The target is a PRC-barrel domain-containing protein from Novosphingobium.

Target sequence: MTEVSPAAPTLVEAETSGLKVRSRDGDTLGHVKALMVDKRSGQATFAVLSLGGFLGFNKSFYPVPFGVLGYDPAGDDYIVTIDRRVLEGGPSWASNAPDFNQAYADRVSSYYGTVPTQIA

Starting minibinder: SEEERKSKLRFRFRDQDDGSKTKVRELDLAKASDAEIDAFLDRLARELGVSPRVLARMLFVVARQRLLAAASRRLRRAIRRFLRRVDAAERRHQ

Backbone model:
Amino acid sequence: MTEVSPAAPTLVEAETSGLKVRSRDGDTLGHVKALMVDKRSGQATFAVLSLGGFLGFNKSFYPVPFGVLGYDPAGDDYIVTIDRRVLEGGPSWASNAPDFNQAYADRVSSYYGTVPTQIA
Amino acid sequence: SEEERKSKLRFRFRDQDDGSKTKVRELDLAKASDAEIDAFLDRLARELGVSPRVLARMLFVVARQRLLAAASRRLRRAIRRFLRRVDAAERRHQ
Repeated sequence: MTEVSPAAPTLVEAETSGLKVRSRDGDTLGHVKALMVDKRSGQATFAVLSLGGFLGFNKSFYPVPFGVLGYDPAGDDYIVTIDRRVLEGGPSWASNAPDFNQAYADRVSSYYGTVPTQIA
Repeated sequence: SEEERKSKLRFRFRDQDDGSKTKVRELDLAKASDAEIDAFLDRLARELGVSPRVLARMLFVVARQRLLAAASRRLRRAIRRFLRRVDAAERRHQ
């Protein structure tokens, strides 16, 4: 395996209260475990969702581009704006978080059909 | 508990000096004094290697999450104190 010279990651994982995450149909899927914040801009670019043990998800954590979530002020929670089956098949892990570098961020963005986040 | 989670901050990031290591920095806003919160922000800015304004933006993003209202107010006040200290220091260098 050829190791690429590591660059300092620009994303910071910020764990907070973990708002609930619901499907478009209203079913609770889990909660936000963390936001990935780009330390160059200070903006949230991805969310890491904790979905394990809810509604049959096979892995524990599912990163999504932040724009996939819509905030619902009535419920003070997030709604996943895509079909849950797309989410079920997405990049995910059980216990050992990946290195959230540019390649991984690009993989997540490409899966969800979004413009890759520039980590410059 | 849910209330404890609603008052805690936790950041996970790569160590700038040893990229193979992950640092975790945590603060309980319900239990910390204002001085402890201010020191936490100073340390976080240094360890992340970000400008004060970027750190403030990151922290305001976090403060908009589902924190207990009192914890959110304390965090916002601490961010404003931090920026005032930075502004004062910049004026002394001019």

All structures and binding effects here are computed predictions, not laboratory measurements.

## Mutant 1

What does Leu9Ala do in the binder's first strand?

Result: It is expected to hurt. Neither residue keeps steady contact with the target, yet the pose shifts and binder Arg14 loses its contacts with target Pro9 and Asp99. Leucine may support the strand indirectly.

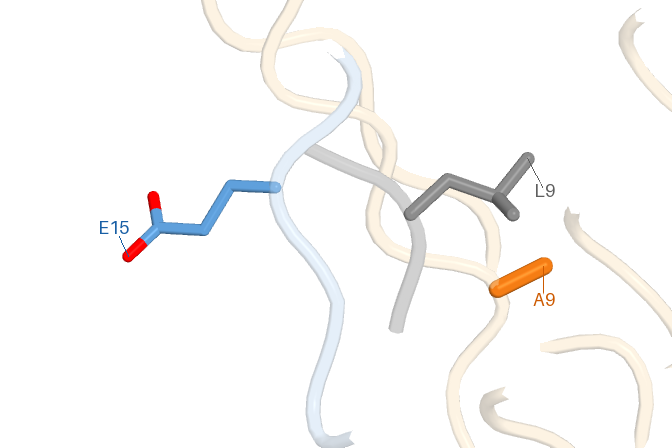
Leu9Ala near target Glu15, with the old side chain gray, the new one orange and target residues blue. Only one of the repeated predictions is pictured each time, with dashes for its possible hydrogen bonds; only those that persist from model to model count as bonds in the text.

## Mutant 2

How does Met58Tyr fare in the binder's third helix?

Result: It underperforms in silico. Methionine nestles against target Val12, Val37, Lys39 and Gly42, whereas the mutant cannot be placed reliably. A rigid ring may fit poorly where a flexible chain lay.

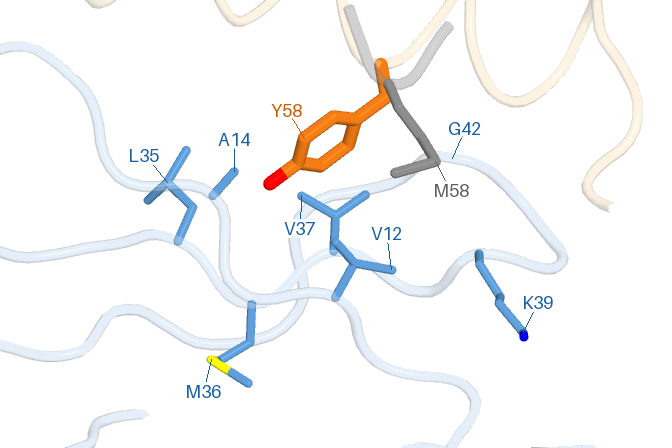
Met58Tyr laid onto the earlier pose, near target Val12, Val37, Lys39 and Gly42.

## Mutant 3

What follows from Arg5Tyr/Arg14His/Leu48Arg?

Result: The trio is predicted to weaken binding greatly, and its pose is uncertain. Binder Arg5 only grazes the target, but Arg14 forms a salt bridge with target Asp99, and Leu48 rests on target Val12. Losing the bridge or putting charge against valine could each be costly.

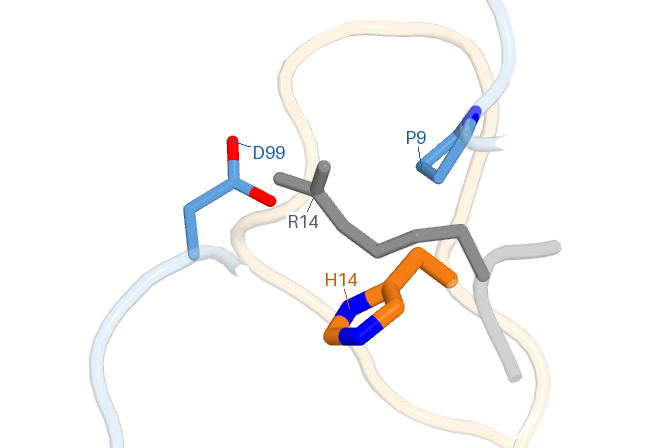
Arg14His laid onto the earlier pose, near target Pro9 and Asp99.

## Mutant 4

What about Arg5Tyr/Arg10Ala/Gln16Met?

Result: This mutant underperforms badly in silico, with no dependable pose. Binder Arg5 and Gln16 are peripheral, while Arg10 pairs with target Glu15 through both backbone and charge. Alanine cannot make that salt bridge, a plausible but unproven cause.

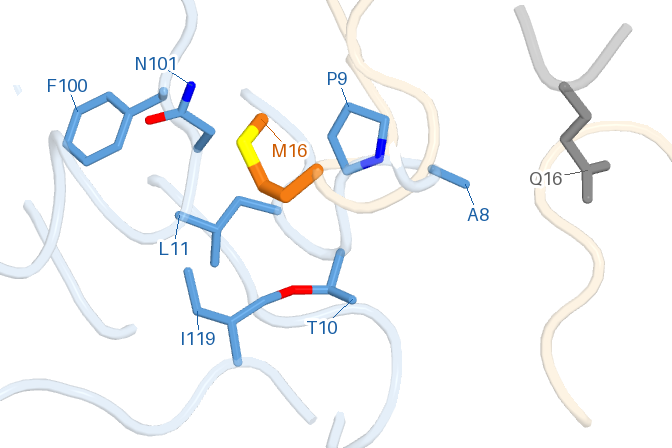
Gln16Met laid onto the earlier pose, near target Pro9, Thr10 and Leu11.

## Mutant 5

How does the binder take Leu9Phe/Arg57Met/Gln65Leu?

Result: These swaps are expected to hurt considerably, and the placement becomes unreliable. In the third helix, binder Arg57 hydrogen-bonds to the backbone of target Ser41, and Gln65 to target Tyr78. Nonpolar side chains cannot supply such bonds, though Phe9 may share the blame.

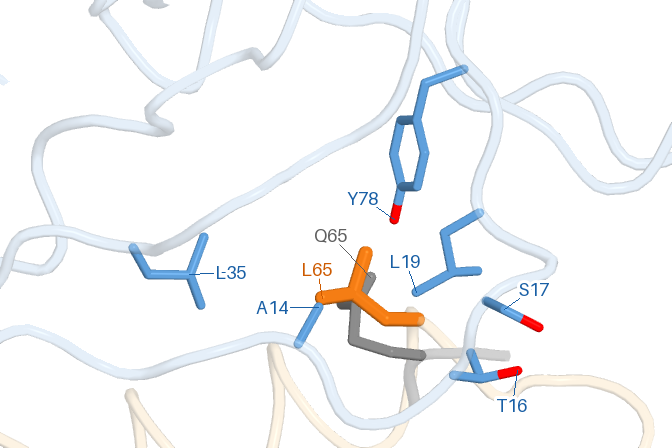
Gln65Leu near target Thr16, Leu35 and Tyr78.

## Mutant 6

What happens with Arg10Ala/Gln16Glu/Leu48Lys?

Result: The model predicts severely impaired binding and settles on no clear pose. The binder again gives up the arginine facing target Glu15, and again puts a charge where leucine met target Val12. Their separate costs remain unknown.

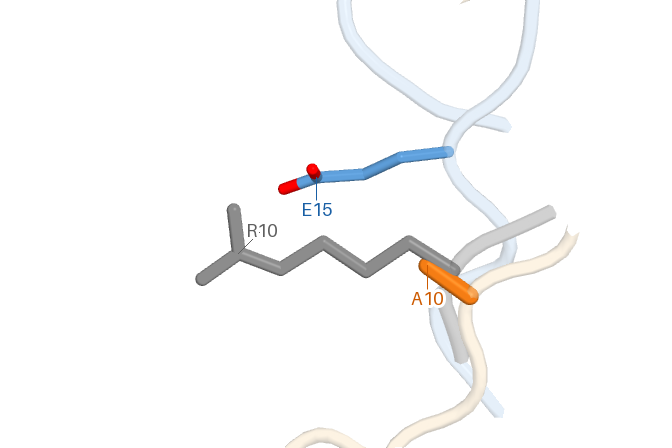
Arg10Ala laid onto the earlier pose, near target Glu15.

## Mutant 7

Where does Arg10Asn/Val62Lys/Arg66Ile lead?

Result: It is predicted to weaken binding sharply, leaving the pose in doubt. Neutral asparagine cannot replace the salt bridge to target Glu15, and lysine brings charge where binder Val62 brushes target Ala14. Binder Arg66, which hydrogen-bonds to target Ser17 through its backbone, changes too, so no single swap can be blamed.

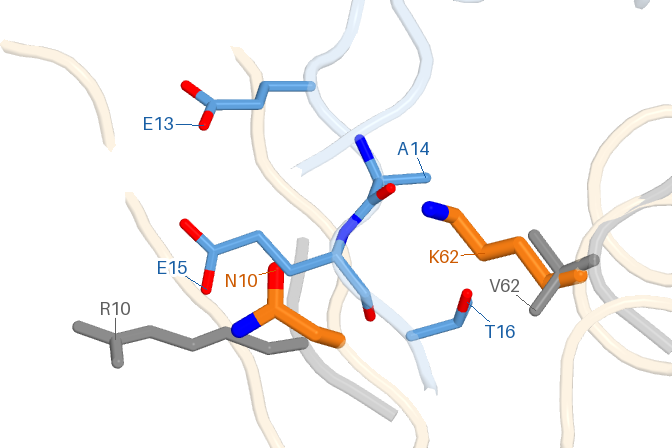
Arg10Asn/Val62Lys laid onto the earlier pose, near target Ala14, Glu15 and Thr16.

## Mutant 8

What does Met58Trp do in the binder's third helix?

Result: It is expected to hurt. The binder adopts a different pose, with tryptophan against target Ala14, Leu19 and Leu35 instead of the patch around Val12 and Val37. As with tyrosine, the ring may not fit methionine's place.

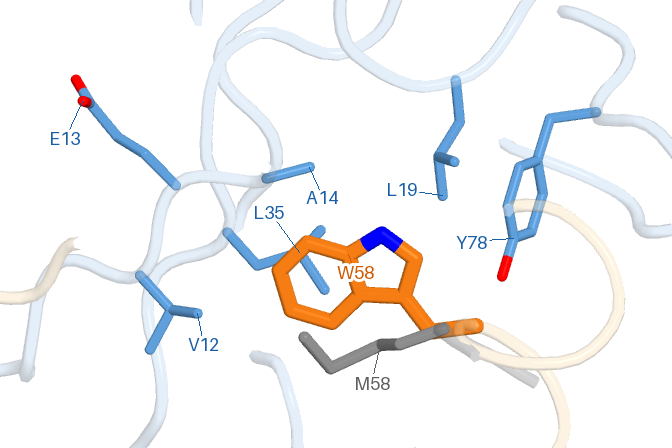
Met58Trp, with the old binder laid onto the new pose, near target Ala14, Leu19 and Leu35.

## Mutant 9

How does Phe11Tyr, in the binder's first strand, compare?

Result: It underperforms in silico and has no reliable pose. Phenylalanine lies against target Val12 and Ala14, and these nonpolar side chains probably offer the added hydroxyl no partner.

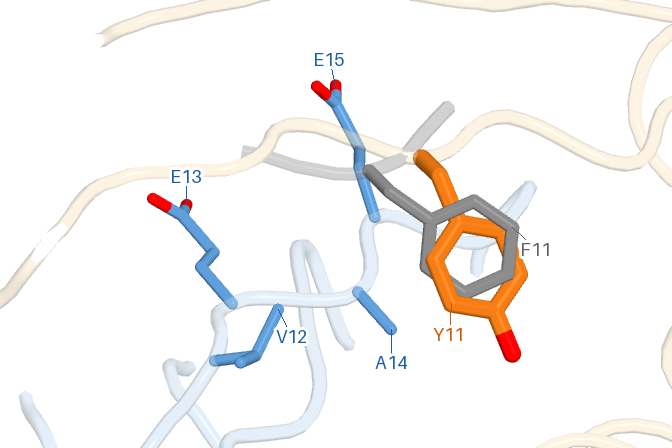
Phe11Tyr near target Val12 and Ala14.

## Mutant 10

What comes of Arg66Tyr, in the loop after the binder's third helix?

Result: It is predicted to strengthen binding and becomes the running best. A backbone hydrogen bond to target Ser17 gives way to packing against target Thr16, whose methyl group may suit a less polar neighbour.

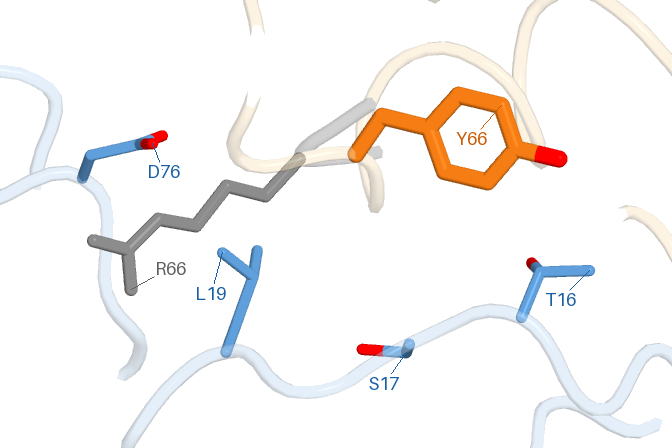
Arg66Tyr near target Thr16 and Ser17.

## Mutant 11

With Tyr66 in place, what does Lys8Arg/Tyr66Ile/Leu67Pro do?

Result: It outperforms the running best in silico and replaces it. Binder Arg8 makes a backbone hydrogen bond to target Thr16, which lysine only grazed, and Ile66 keeps the packing there. Binder residue 67 moves from target Leu19 to Ser17 and Gly18.

Binder Gln65 gains a backbone bond with target Leu19, and Val62 shifts from target Thr16 to Ala14, although Arg10 loses its packing on target Glu15. Proline may steady the loop, but the swaps share the credit.

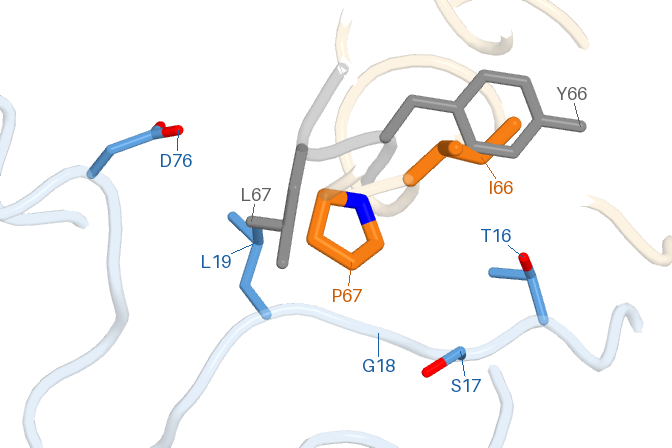
Leu67Pro/Tyr66Ile near target Thr16, Ser17, Gly18 and Leu19.

## Mutant 12

What is the effect of Val61Ala in the binder's third helix?

Result: Predicted binding is essentially unchanged, and the running best stays. Valine only skims target Leu35, Gly42 and Ala44, and alanine still skims Leu35. Nearby gains and losses appear to cancel.

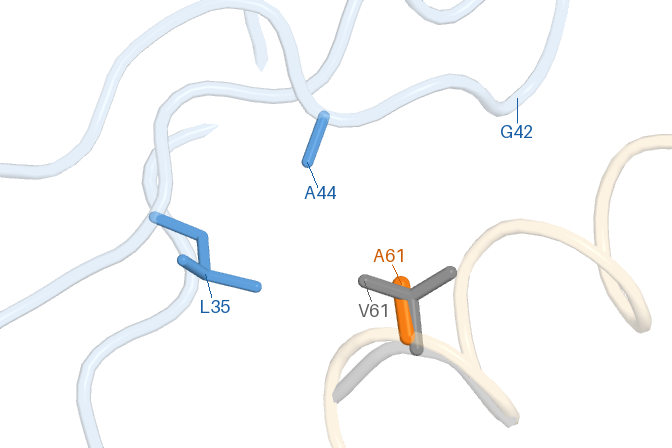
Val61Ala near target Leu35, Gly42 and Ala44.

## Mutant 13

How does Val50Met/Val54Thr/Pro67Leu fare?

Result: It performs about equally in silico and is not kept. Binder Met50 meets target Lys39 as valine did, and Thr54 settles against target Ser41. Binder Leu67 contacts target Ser17, Gly18 and Leu19, while Gln65 loses its backbone bond to Leu19. Proline thus seems dispensable, at least in this combination.

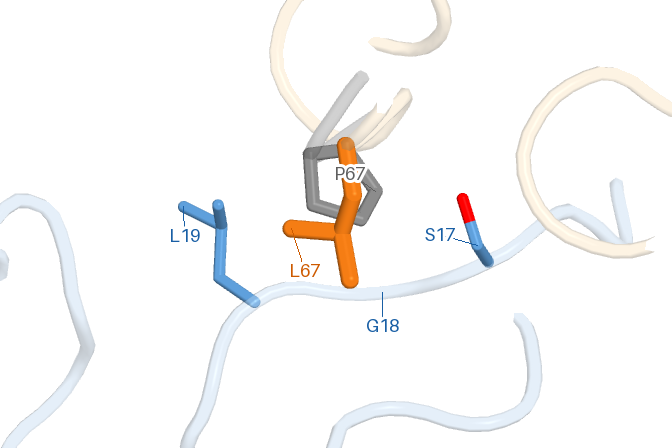
Pro67Leu near target Ser17, Gly18 and Leu19.

## Mutant 14

What does Phe13Leu do in the binder's first strand?

Result: A large loss of binding is predicted. Leucine hardly reaches target Val12, which phenylalanine pressed against. Binder Met58 also leaves Val12, and Leu48 loses its bond to target Lys39. Despite gains around target Glu15, the smaller side chain seems to loosen a hydrophobic cluster.

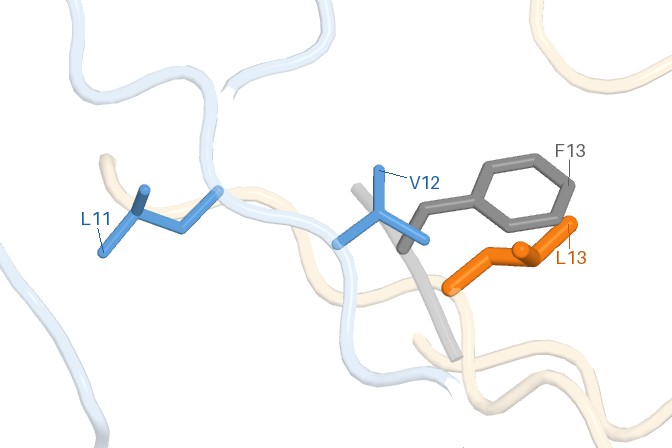
Phe13Leu near target Leu11 and Val12.

## Mutant 15

And Arg12Phe, in the same strand?

Result: It is expected to hurt. Phenylalanine keeps the backbone pairing with target Glu13 and lies against Glu13 and Glu15, but the salt bridge is gone. This acidic face apparently prefers positive charge to a ring.

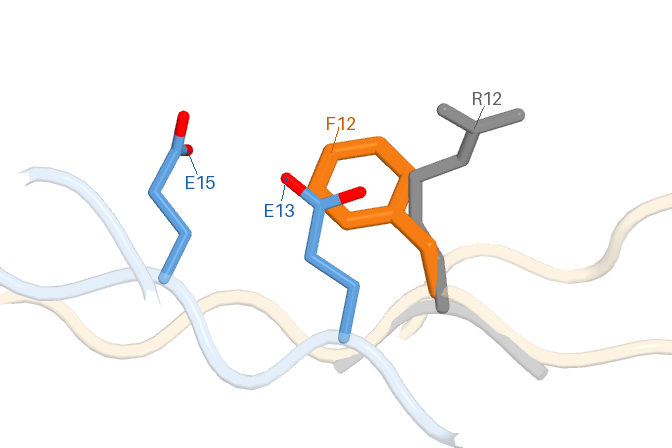
Arg12Phe near target Glu13 and Glu15.

## Mutant 16

What follows from Arg8Glu/Arg10Ile/Arg14Trp along that strand?

Result: The set is predicted to impair binding heavily. Backbone bonds to target Thr16 and Glu15 survive, and binder Trp14 finds target Leu11, Glu13 and Met36. However, the salt bridges from binder positions 10 and 14 to target Glu15 and Asp99 vanish. Binder Arg12 picks up Glu15, but the lost positive charge probably matters more.

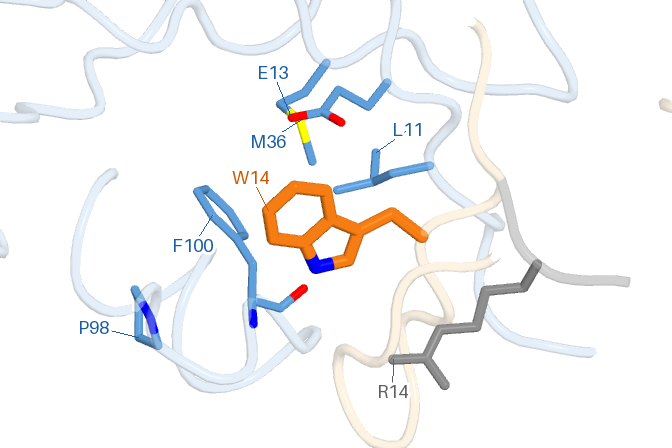
Arg14Trp, with the old binder laid onto the new pose, near target Leu11, Glu13 and Met36.

## Mutant 17

How does the binder's third helix take Met58Asn?

Result: The mutant underperforms by a wide margin in silico and cannot be placed with confidence. Short, polar asparagine is a poor substitute against target Val12 and Val37. Together with the aromatic swaps, this suggests a site needing both nonpolar character and flexibility.

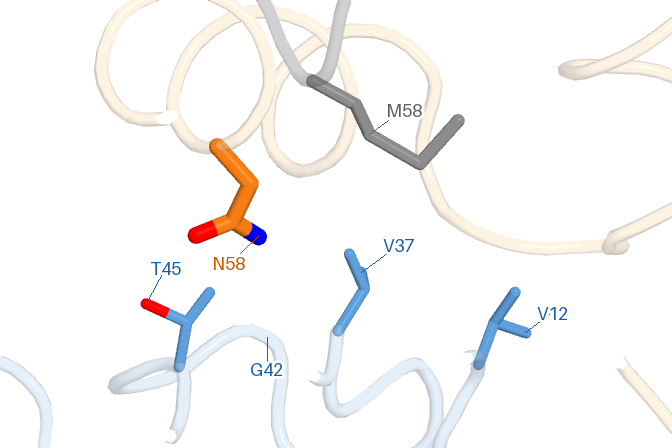
Met58Asn near target Val12, Val37 and Gly42.

## What the target favors

The overall best is mutant 11, which differs from the start by Lys8Arg/Arg66Ile/Leu67Pro. It far outperforms the starting design in silico, and its interface is predicted with confidence.

Final sequence: SEEERKSRLRFRFRDQDDGSKTKVRELDLAKASDAEIDAFLDRLARELGVSPRVLARMLFVVARQIPLAAASRRLRRAIRRFLRRVDAAERRHQ

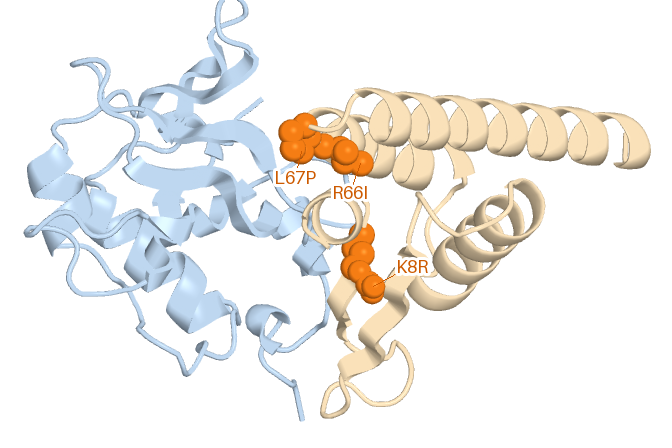
The final complex, with the target pale blue, the binder pale orange and side chains that differ from the start as orange spheres.

The predictions favor a binder strand that pairs its backbone with target Glu13 and Glu15 and alternates charged and nonpolar side chains. Binder Arg10, Arg12 and Arg14 meet target Glu15, Glu13 and Asp99, although only Arg12 is tested alone. Between them, Phe11 and Phe13 cover target Ala14 and Val12, joined at Val12 by binder Leu48 and the flexible Met58.

At the edges, the favored design keeps binder Arg57 and Gln65 hydrogen-bonded to target Ser41 and Tyr78, with tyrosine or isoleucine at position 66 against target Thr16. Binder positions 50, 54, 61 and 67 look more tolerant.

The predictions argue against removing the strand's positive charges, trimming Leu9 or Phe13, adding a hydroxyl to Phe11, or putting a ring or a short polar group at position 58. Charge at position 48 also looks risky, though it appears only alongside other swaps.